# Nanobody variants against a ChsH2 OB-fold protein

The target was a bacterial ChsH2 C-terminal OB-fold domain-containing protein.

Target sequence: MSAEFVSDLPSEVAPETSCPPIRSGIFTHSVSGENDEPSLLGGYCCACDSYHFPRSRYCRRCLGAVEEARIGGSGRIYSFTAVRTKPPFGLPQPYGVGFVDLTHSGLRVLGLIDPGSIDDCVIGDPVVLAVKPLGHDGTGQACLRPYFTLMKNDTKPAGSRA

Starting nanobody, numbered sequentially: QVQLVESGGGLVQAGGSLRLSCAASGSISSFDAIGWYRQAPGKQRELVAVIFNLVRTLYADSVEGRSTISSDNAKNTVYLQLSSLKPEDTAVYYCNAERRINGPDGYEEDYWGQGTQVTVSS

The predicted pose of the binder on its target:
């Protein structure tokens, strides 16, 4: 009676506009006709003037109300690694994961690193959030995922930084 | 996947005490925060007490000085001791546990119990 399905669909075949987000309320994604820069969505406590991610029900410092807020999409790599074990949800093998220090909110967040940039990443590199089809969800449907891309890395060969 | 089960509610006279228990089906040390909320009829659910990382405690003003939250890691149970009970403490009390799910799609996971009724007679 289990209906758990594992899709083998490549993430590159899904059109961007037809993919739902992997999870609502975690990142911005395009609304028809808007040209917004992508951002992660977190919580903001007005009383403490502080951000957090992911958004919690109440501020953990003061127990006050939390509003949904853009916490940024630009930052610098704090740390990263290539994860070489079998990935979940059709992500590439290996896939990049790292902590990024976001400029706007000052938060350090864990996120995906663009698979095409793994060999070019250096700690401290500037990155920007992209929201594109990548992998699939738990039902095998293609989905949008946020991931960080290097801002100035479009001409370097793989492995040029040792 | 974690179940939270509250117990210890009941009818008590004003000035009395109760100890509520929240038993978790998994390790309570895996949660960033475990707490107690309450909801009286016709009111919104409000925080009563929370313990962060099983160490730091915070209390709502309405119960400060007459409540204590504590844990027993071996039994995977968190307790709320309420004393000097007042009729306005009458509510359904809910256990809540939160933890951060790390990984590329990280988010905060949130679990609720079914609730236990506390009724304080005047």
């Amino acid at each position: 009676m289990s209906a758990e399905f594992v899709s083998d669909l490549p993430s590159e075949v899904a059109p961007e506009t037809s993919c739902p987000p992997i999870r609502s309320g975690i990142f911005t994604h395009s609304v028809s006709g808007e040209n917004d820069e992508p951002s992660l969505l977190g919580g903001y406590c007005c009383a403490c003037d502080s951000y957090h991610f992911p958004r919690s029900r109440y501020c953990r410092r003061c127990l006050g109300a939390v509003e949904e807020a853009r916490i940024g999409g630009s930052g610098r790599i704090y740390s990263f690694t290539a994860v070489r074990t079998k990935p979940p949800f059709g992500l590439p093998q290996p896939y990049g994961v790292g902590f990024v220090d976001l400029t706007h909110s000052g938060l350090r967040v864990l996120g995906l690193i663009d698979p095409g940039s793994i060999d070019d990443c250096v700690i401290g590199d500037p990155v920007v959030l992209a929201v594109k089809p990548l992998g699939h969800d738990g039902t095998g449907q293609a989905c949008l995922r946020p991931y960080f891309t290097l801002m100035k890395n479009d001409t370097k060969p793989a492995g040029s930084r040792a | 996947q974690v179940q939270l089960v509250e117990s210890g509610g009941g009818l008590v006279q004003a000035g009395g005490s109760l100890r509520l228990s929240c038993a978790a089906s998994g390790s309570i040390s895996s949660f960033d925060a475990i707490g107690w909320y309450r909801q009286a009829p016709g009111k919104q659910r409000e925080l009563v007490a929370v313990i962060f990382n099983l160490v730091r405690t915070l209390y709502a003003d309405s119960v400060e000085g007459r409540s204590t939250i504590s844990s027993d890691n071996a039994k995977n149970t968190v307790y709320l001791q309420l004393s000097s009970l007042k009729p306005e403490d009458t509510a359904v009390y809910y256990c809540n546990a939160e933890r951060r799910i790390n990984g590329p799609d990280g988010y905060e996971e949130d679990y609720w119990g079914q609730g236990t009724q506390v009724t304080v007679s005047s």

All structures and binding outcomes here were computed, and none was tested experimentally.

## The CDR3 loop

E98R+P104I changed two CDR3 residues with no assignable contacts, since the starting design could not be placed reliably on the target. Predicted affinity was compromised. The variant also lacked a reliable pose, leaving no structural explanation.

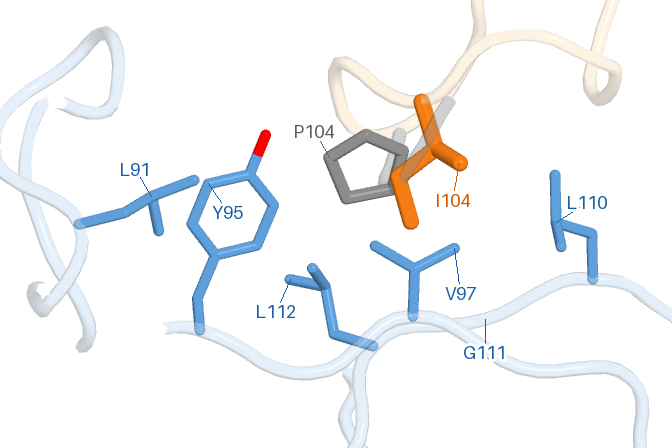
P104I near target Val97, Gly111 and Leu112, with the old side chain gray, the new one orange and target residues blue. These views use one predicted model apiece and draw its polar contacts as dashes; the text counts only contacts that most of the models share.

G103T+D105F altered two other residues of the same unplaced loop. It yielded a binder predicted to grip the target more firmly and became the best design so far. Phe105 rested against target Leu112, while Thr103 grazed target Leu110. A phenyl ring plausibly suited these leucines better than a carboxylate, although neither mutation was tested alone.

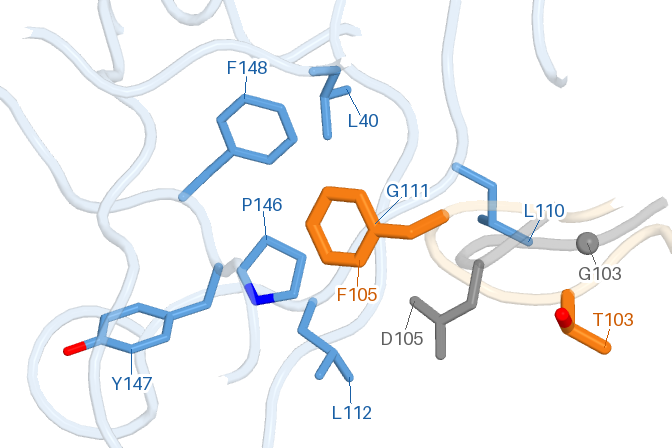
G103T+D105F near target Leu110 and Leu112, with the old binder overlaid on the new pose.

T103G+E108Y restored the glycine and replaced a glutamate that only brushed target Pro54, Arg55 and Ser56. The variant showed a large gain in predicted affinity and was carried forward. Tyr108 packed against all three residues, probably because its ring offered a broader surface. Binder Glu98 gained a hydrogen bond to target Ser56, and binder Arg100 no longer lay near the like-charged target Arg60. Added flexibility from Gly103 may also have contributed.

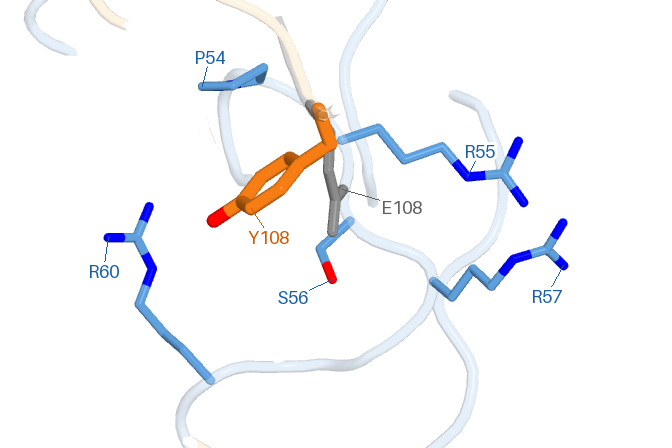
E108Y beside target Pro54, Arg55 and Ser56.

G103F+P104F replaced that glycine, which skimmed target Leu110, and a proline seated against target Val97, Gly111 and Leu112. With these mutations, recognition was predicted to deteriorate. Phe103 reached target Pro88 and Phe104 added target Leu91 and Tyr95, but binder Ala33, Tyr37 and Val50 lost interactions with target Tyr58. The bulky rings may have shifted the whole binder.

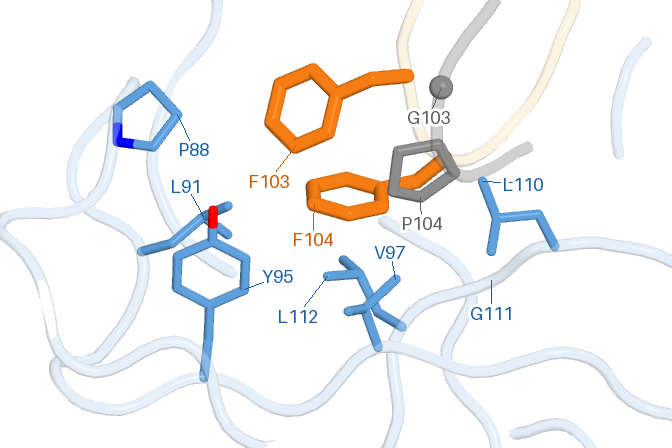
G103F+P104F near target Pro88, Leu91, Tyr95 and Val97.

P104I+Y107L removed the same proline and a tyrosine that hydrogen-bonded to target Arg23 and packed against both it and Ile26. The pair was judged a heavy loss for predicted binding. No dependable pose remained, perhaps because the loop lost a shaping residue and a polar anchor together.

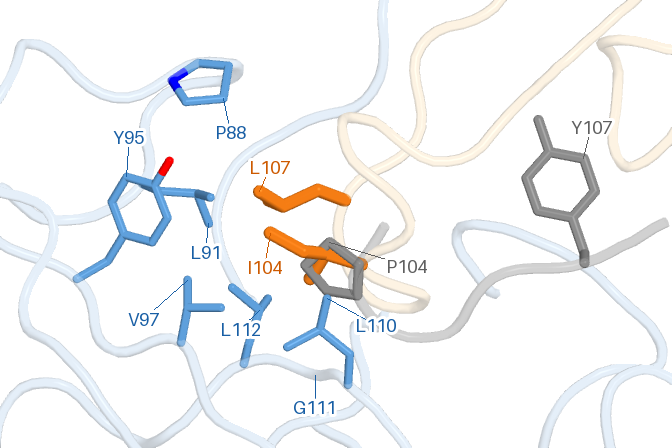
P104I+Y107L, shown near target Val97, Gly111 and Leu112.

## The target's Tyr58–Leu63 loop and nearby strands

L58M changed a CDR2 leucine that lay against target Leu63. Predicted affinity improved, making this the best design so far. Met58 kept that contact and added target Cys62, suggesting that a longer, unbranched chain fitted this loop better. Binder Arg56 also gained a hydrogen bond to the backbone of target Arg60, although binder Tyr37 lost one to target Tyr58.

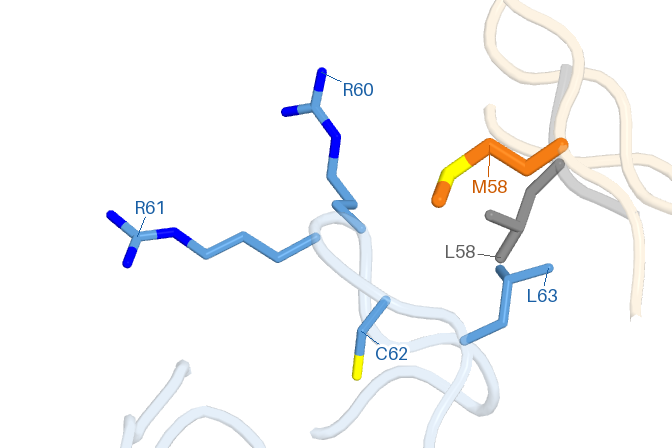
L58M beside target Cys62 and Leu63, with the old binder overlaid on the new pose.

N96R+F105W replaced an asparagine hydrogen-bonded to target Tyr58, along with Phe105. That ring now nestled among target strand residues including Leu40, Val109, Leu112, Pro146 and Phe148, and its backbone hydrogen-bonded to that of target Leu110. The resulting binder was predicted to grip far less firmly. Arg96 sat against the like-charged target Arg57, and Trp105 occupied much the same pocket without the Leu110 bond. Repulsion, crowding or both could have been responsible.

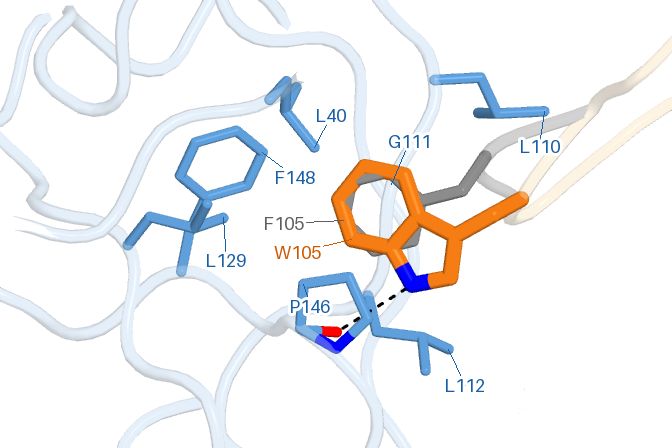
F105W among target Leu40, Leu110, Leu112 and Phe148.

G35V+F105I changed a CDR1 glycine in marginal contact with target Tyr58, together with the pocket-filling phenylalanine. The variant lost predicted affinity. Val35 packed against Tyr58, which parted from binder Ala33 and Tyr37. Ile105 touched only target Ile26, Phe53 and Pro146 and lacked the backbone bond, so it probably filled the pocket poorly.

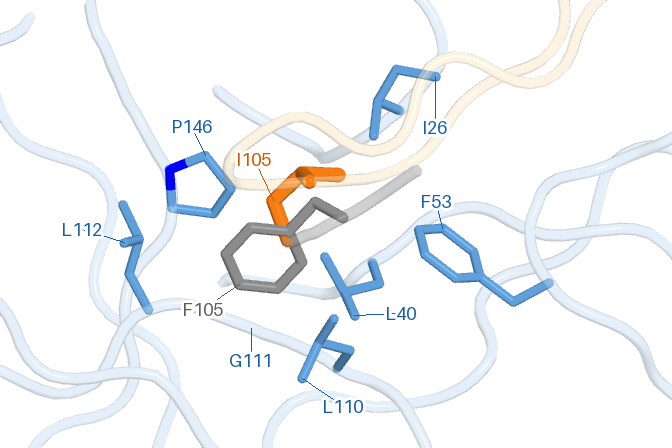
F105I near target Ile26, Phe53 and Pro146.

G35W+D110E enlarged the same glycine and lengthened an aspartate salt-bridged to target Arg57. Recognition was expected to continue essentially unaltered, and the pair was not retained. Glu110 preserved the bridge. Trp35 met target Tyr58 and Leu63, but binder Ala33, Val50 and Phe52 lost Tyr58, apparently trading existing packing for new.

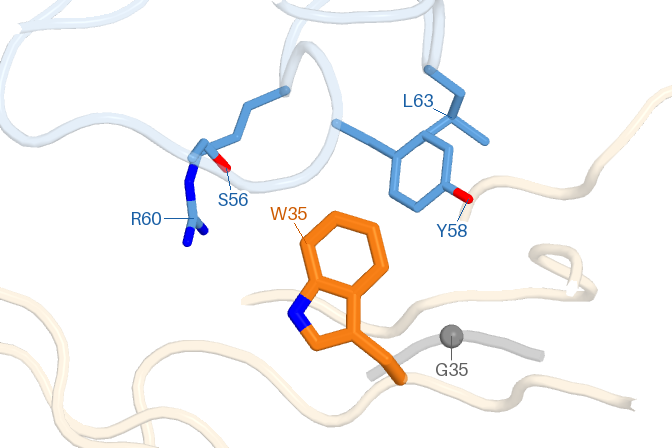
G35W beside target Tyr58 and Leu63.

## Around the target's arginines

N96L+Y107H replaced the binder's hydrogen-bond partners for target Tyr58 and Arg23, respectively. It counted as a setback for predicted binding. Leu96 leaned on target Arg57 and made no hydrogen bond. His107 kept the Arg23 bond but no longer packed against target Ile26, so its smaller ring may have been partly responsible.

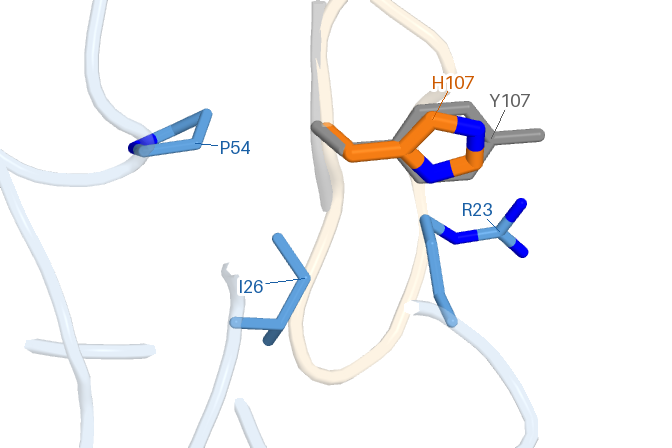
Y107H near target Arg23 and Ile26.

N96Y+R100Y again replaced the asparagine bonded to target Tyr58, this time with an arginine that rested on target Pro54. Predicted affinity was about the same, and the variant was set aside. Tyr100 kept the Pro54 contact, Tyr96 packed against target Arg57, and binder Tyr108 gained a hydrogen bond to target Arg60. These interactions may have offset reduced packing around Tyr58. The Asn96 bond thus appeared replaceable.

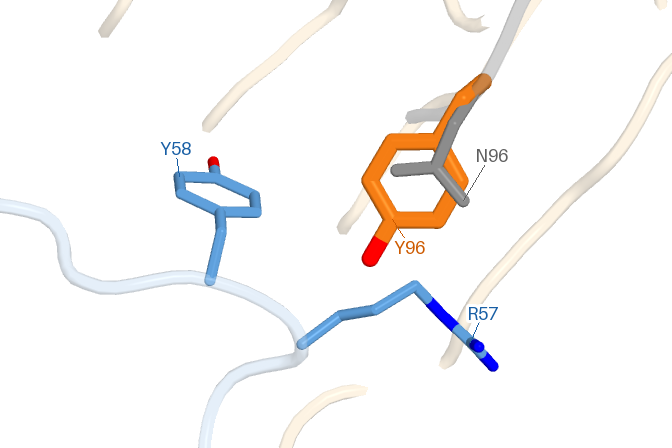
N96Y near target Arg57 and Tyr58.

R56S shortened the CDR2 arginine bonded to the backbone of target Arg60. It gave a binder predicted to grip about as firmly and was not adopted. Ser56 made no persistent contact, while binder Tyr37 regained its bond to target Tyr58. The arginine's bond was probably either minor or compensated.

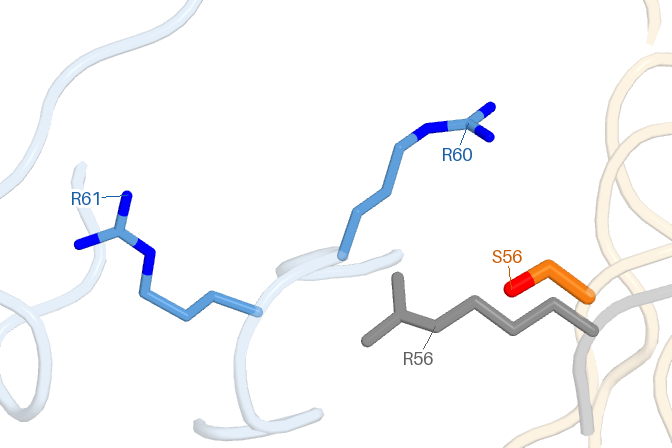
R56S near target Arg60 and Arg61.

## The CDR3 tip and CDR2

P104T replaced only the proline lying against target Val97, Gly111 and Leu112. Predicted affinity fell. Thr104 retained just Leu112, and neighboring Phe105 shifted toward target Ile22 and Ile26, losing target Leu40, Gly111 and the Leu110 backbone bond. Proline's rigid ring therefore seemed to position Phe105 as well as supply packing.

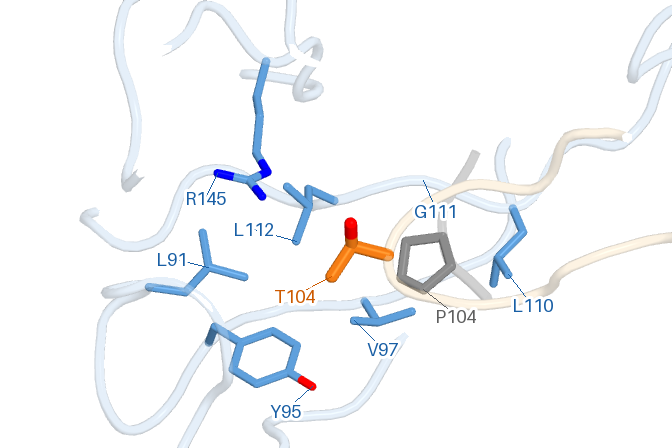
P104T near target Val97, Gly111 and Leu112.

M58W+G106W replaced the methionine on target Cys62 and Leu63 and a glycine that lightly touched target Ile26, Phe53 and Pro54. With both mutations, recognition was predicted to deteriorate sharply. Trp58 exchanged Cys62 for target Gly64, Trp106 pressed against target Pro54 and Leu110, and binder Leu47 and Val50 lost target Leu63. Either large ring may have pushed the surfaces out of register.

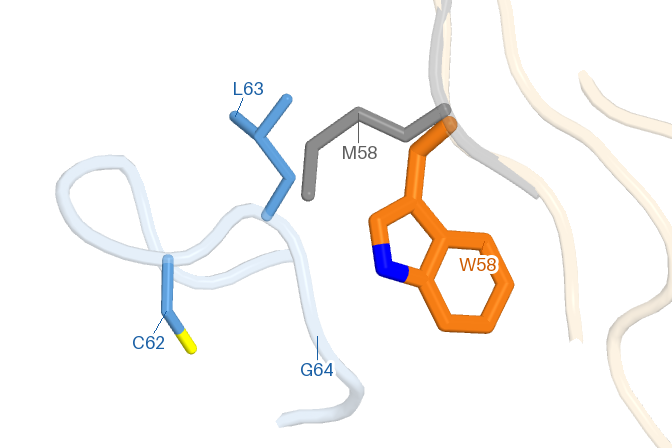
M58W near target Cys62, Leu63 and Gly64, with the old binder overlaid on the new pose.

Y107T changed only the tyrosine that touched target Arg23 and Ile26. It was rated unfavorable for predicted binding. Thr107 still packed against both but lost the Arg23 hydrogen bond, presumably because its hydroxyl could not reach. Together with the histidine variant, this suggested that tyrosine was useful for supplying both the bond and the packing.

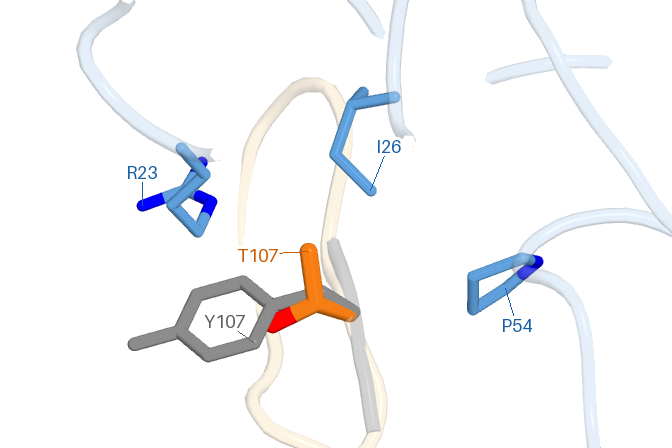
Y107T near target Arg23 and Ile26.

## What the predictions favored

The best design overall carried L58M+D105F+E108Y. It had a confidently modelled interface and far better predicted binding than the start.

Final sequence: QVQLVESGGGLVQAGGSLRLSCAASGSISSFDAIGWYRQAPGKQRELVAVIFNLVRTMYADSVEGRSTISSDNAKNTVYLQLSSLKPEDTAVYYCNAERRINGPFGYYEDYWGQGTQVTVSS

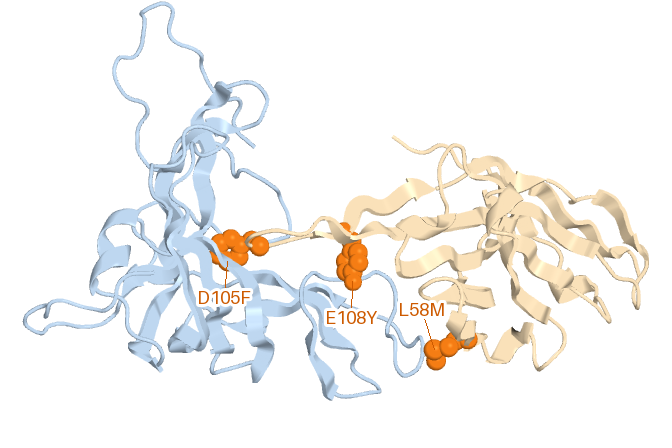
The final complex, with the target pale blue, the binder pale orange and side chains that differ from the start as orange spheres.

The predictions favored a phenylalanine at binder position 105, filling the target's hydrophobic strand pocket and keeping its backbone bond to Leu110, with a proline at 104 beside it. They also favored tyrosine at 107, for target Arg23 and Ile26, and at 108, for target Pro54 through Ser56.

On the target's neighboring loop, a flexible methionine at binder position 58 suited Cys62 and Leu63. Binder Ala33, Tyr37, Leu47, Val50 and Phe52 surrounded target Tyr58, Glu98 hydrogen-bonded to target Ser56, and either acidic residue at 110 paired with target Arg57. Binder positions 56 and 100 appeared more tolerant.

The predictions argued against replacing Pro104 or Tyr107. Less certainly, because these mutations came in pairs, they disfavored resizing Phe105, placing a positive charge beside target Arg57, and putting bulky rings at binder positions 58, 103 or 106. Added bulk brought no predicted benefit when it disturbed the existing packing around target Tyr58 and Leu63.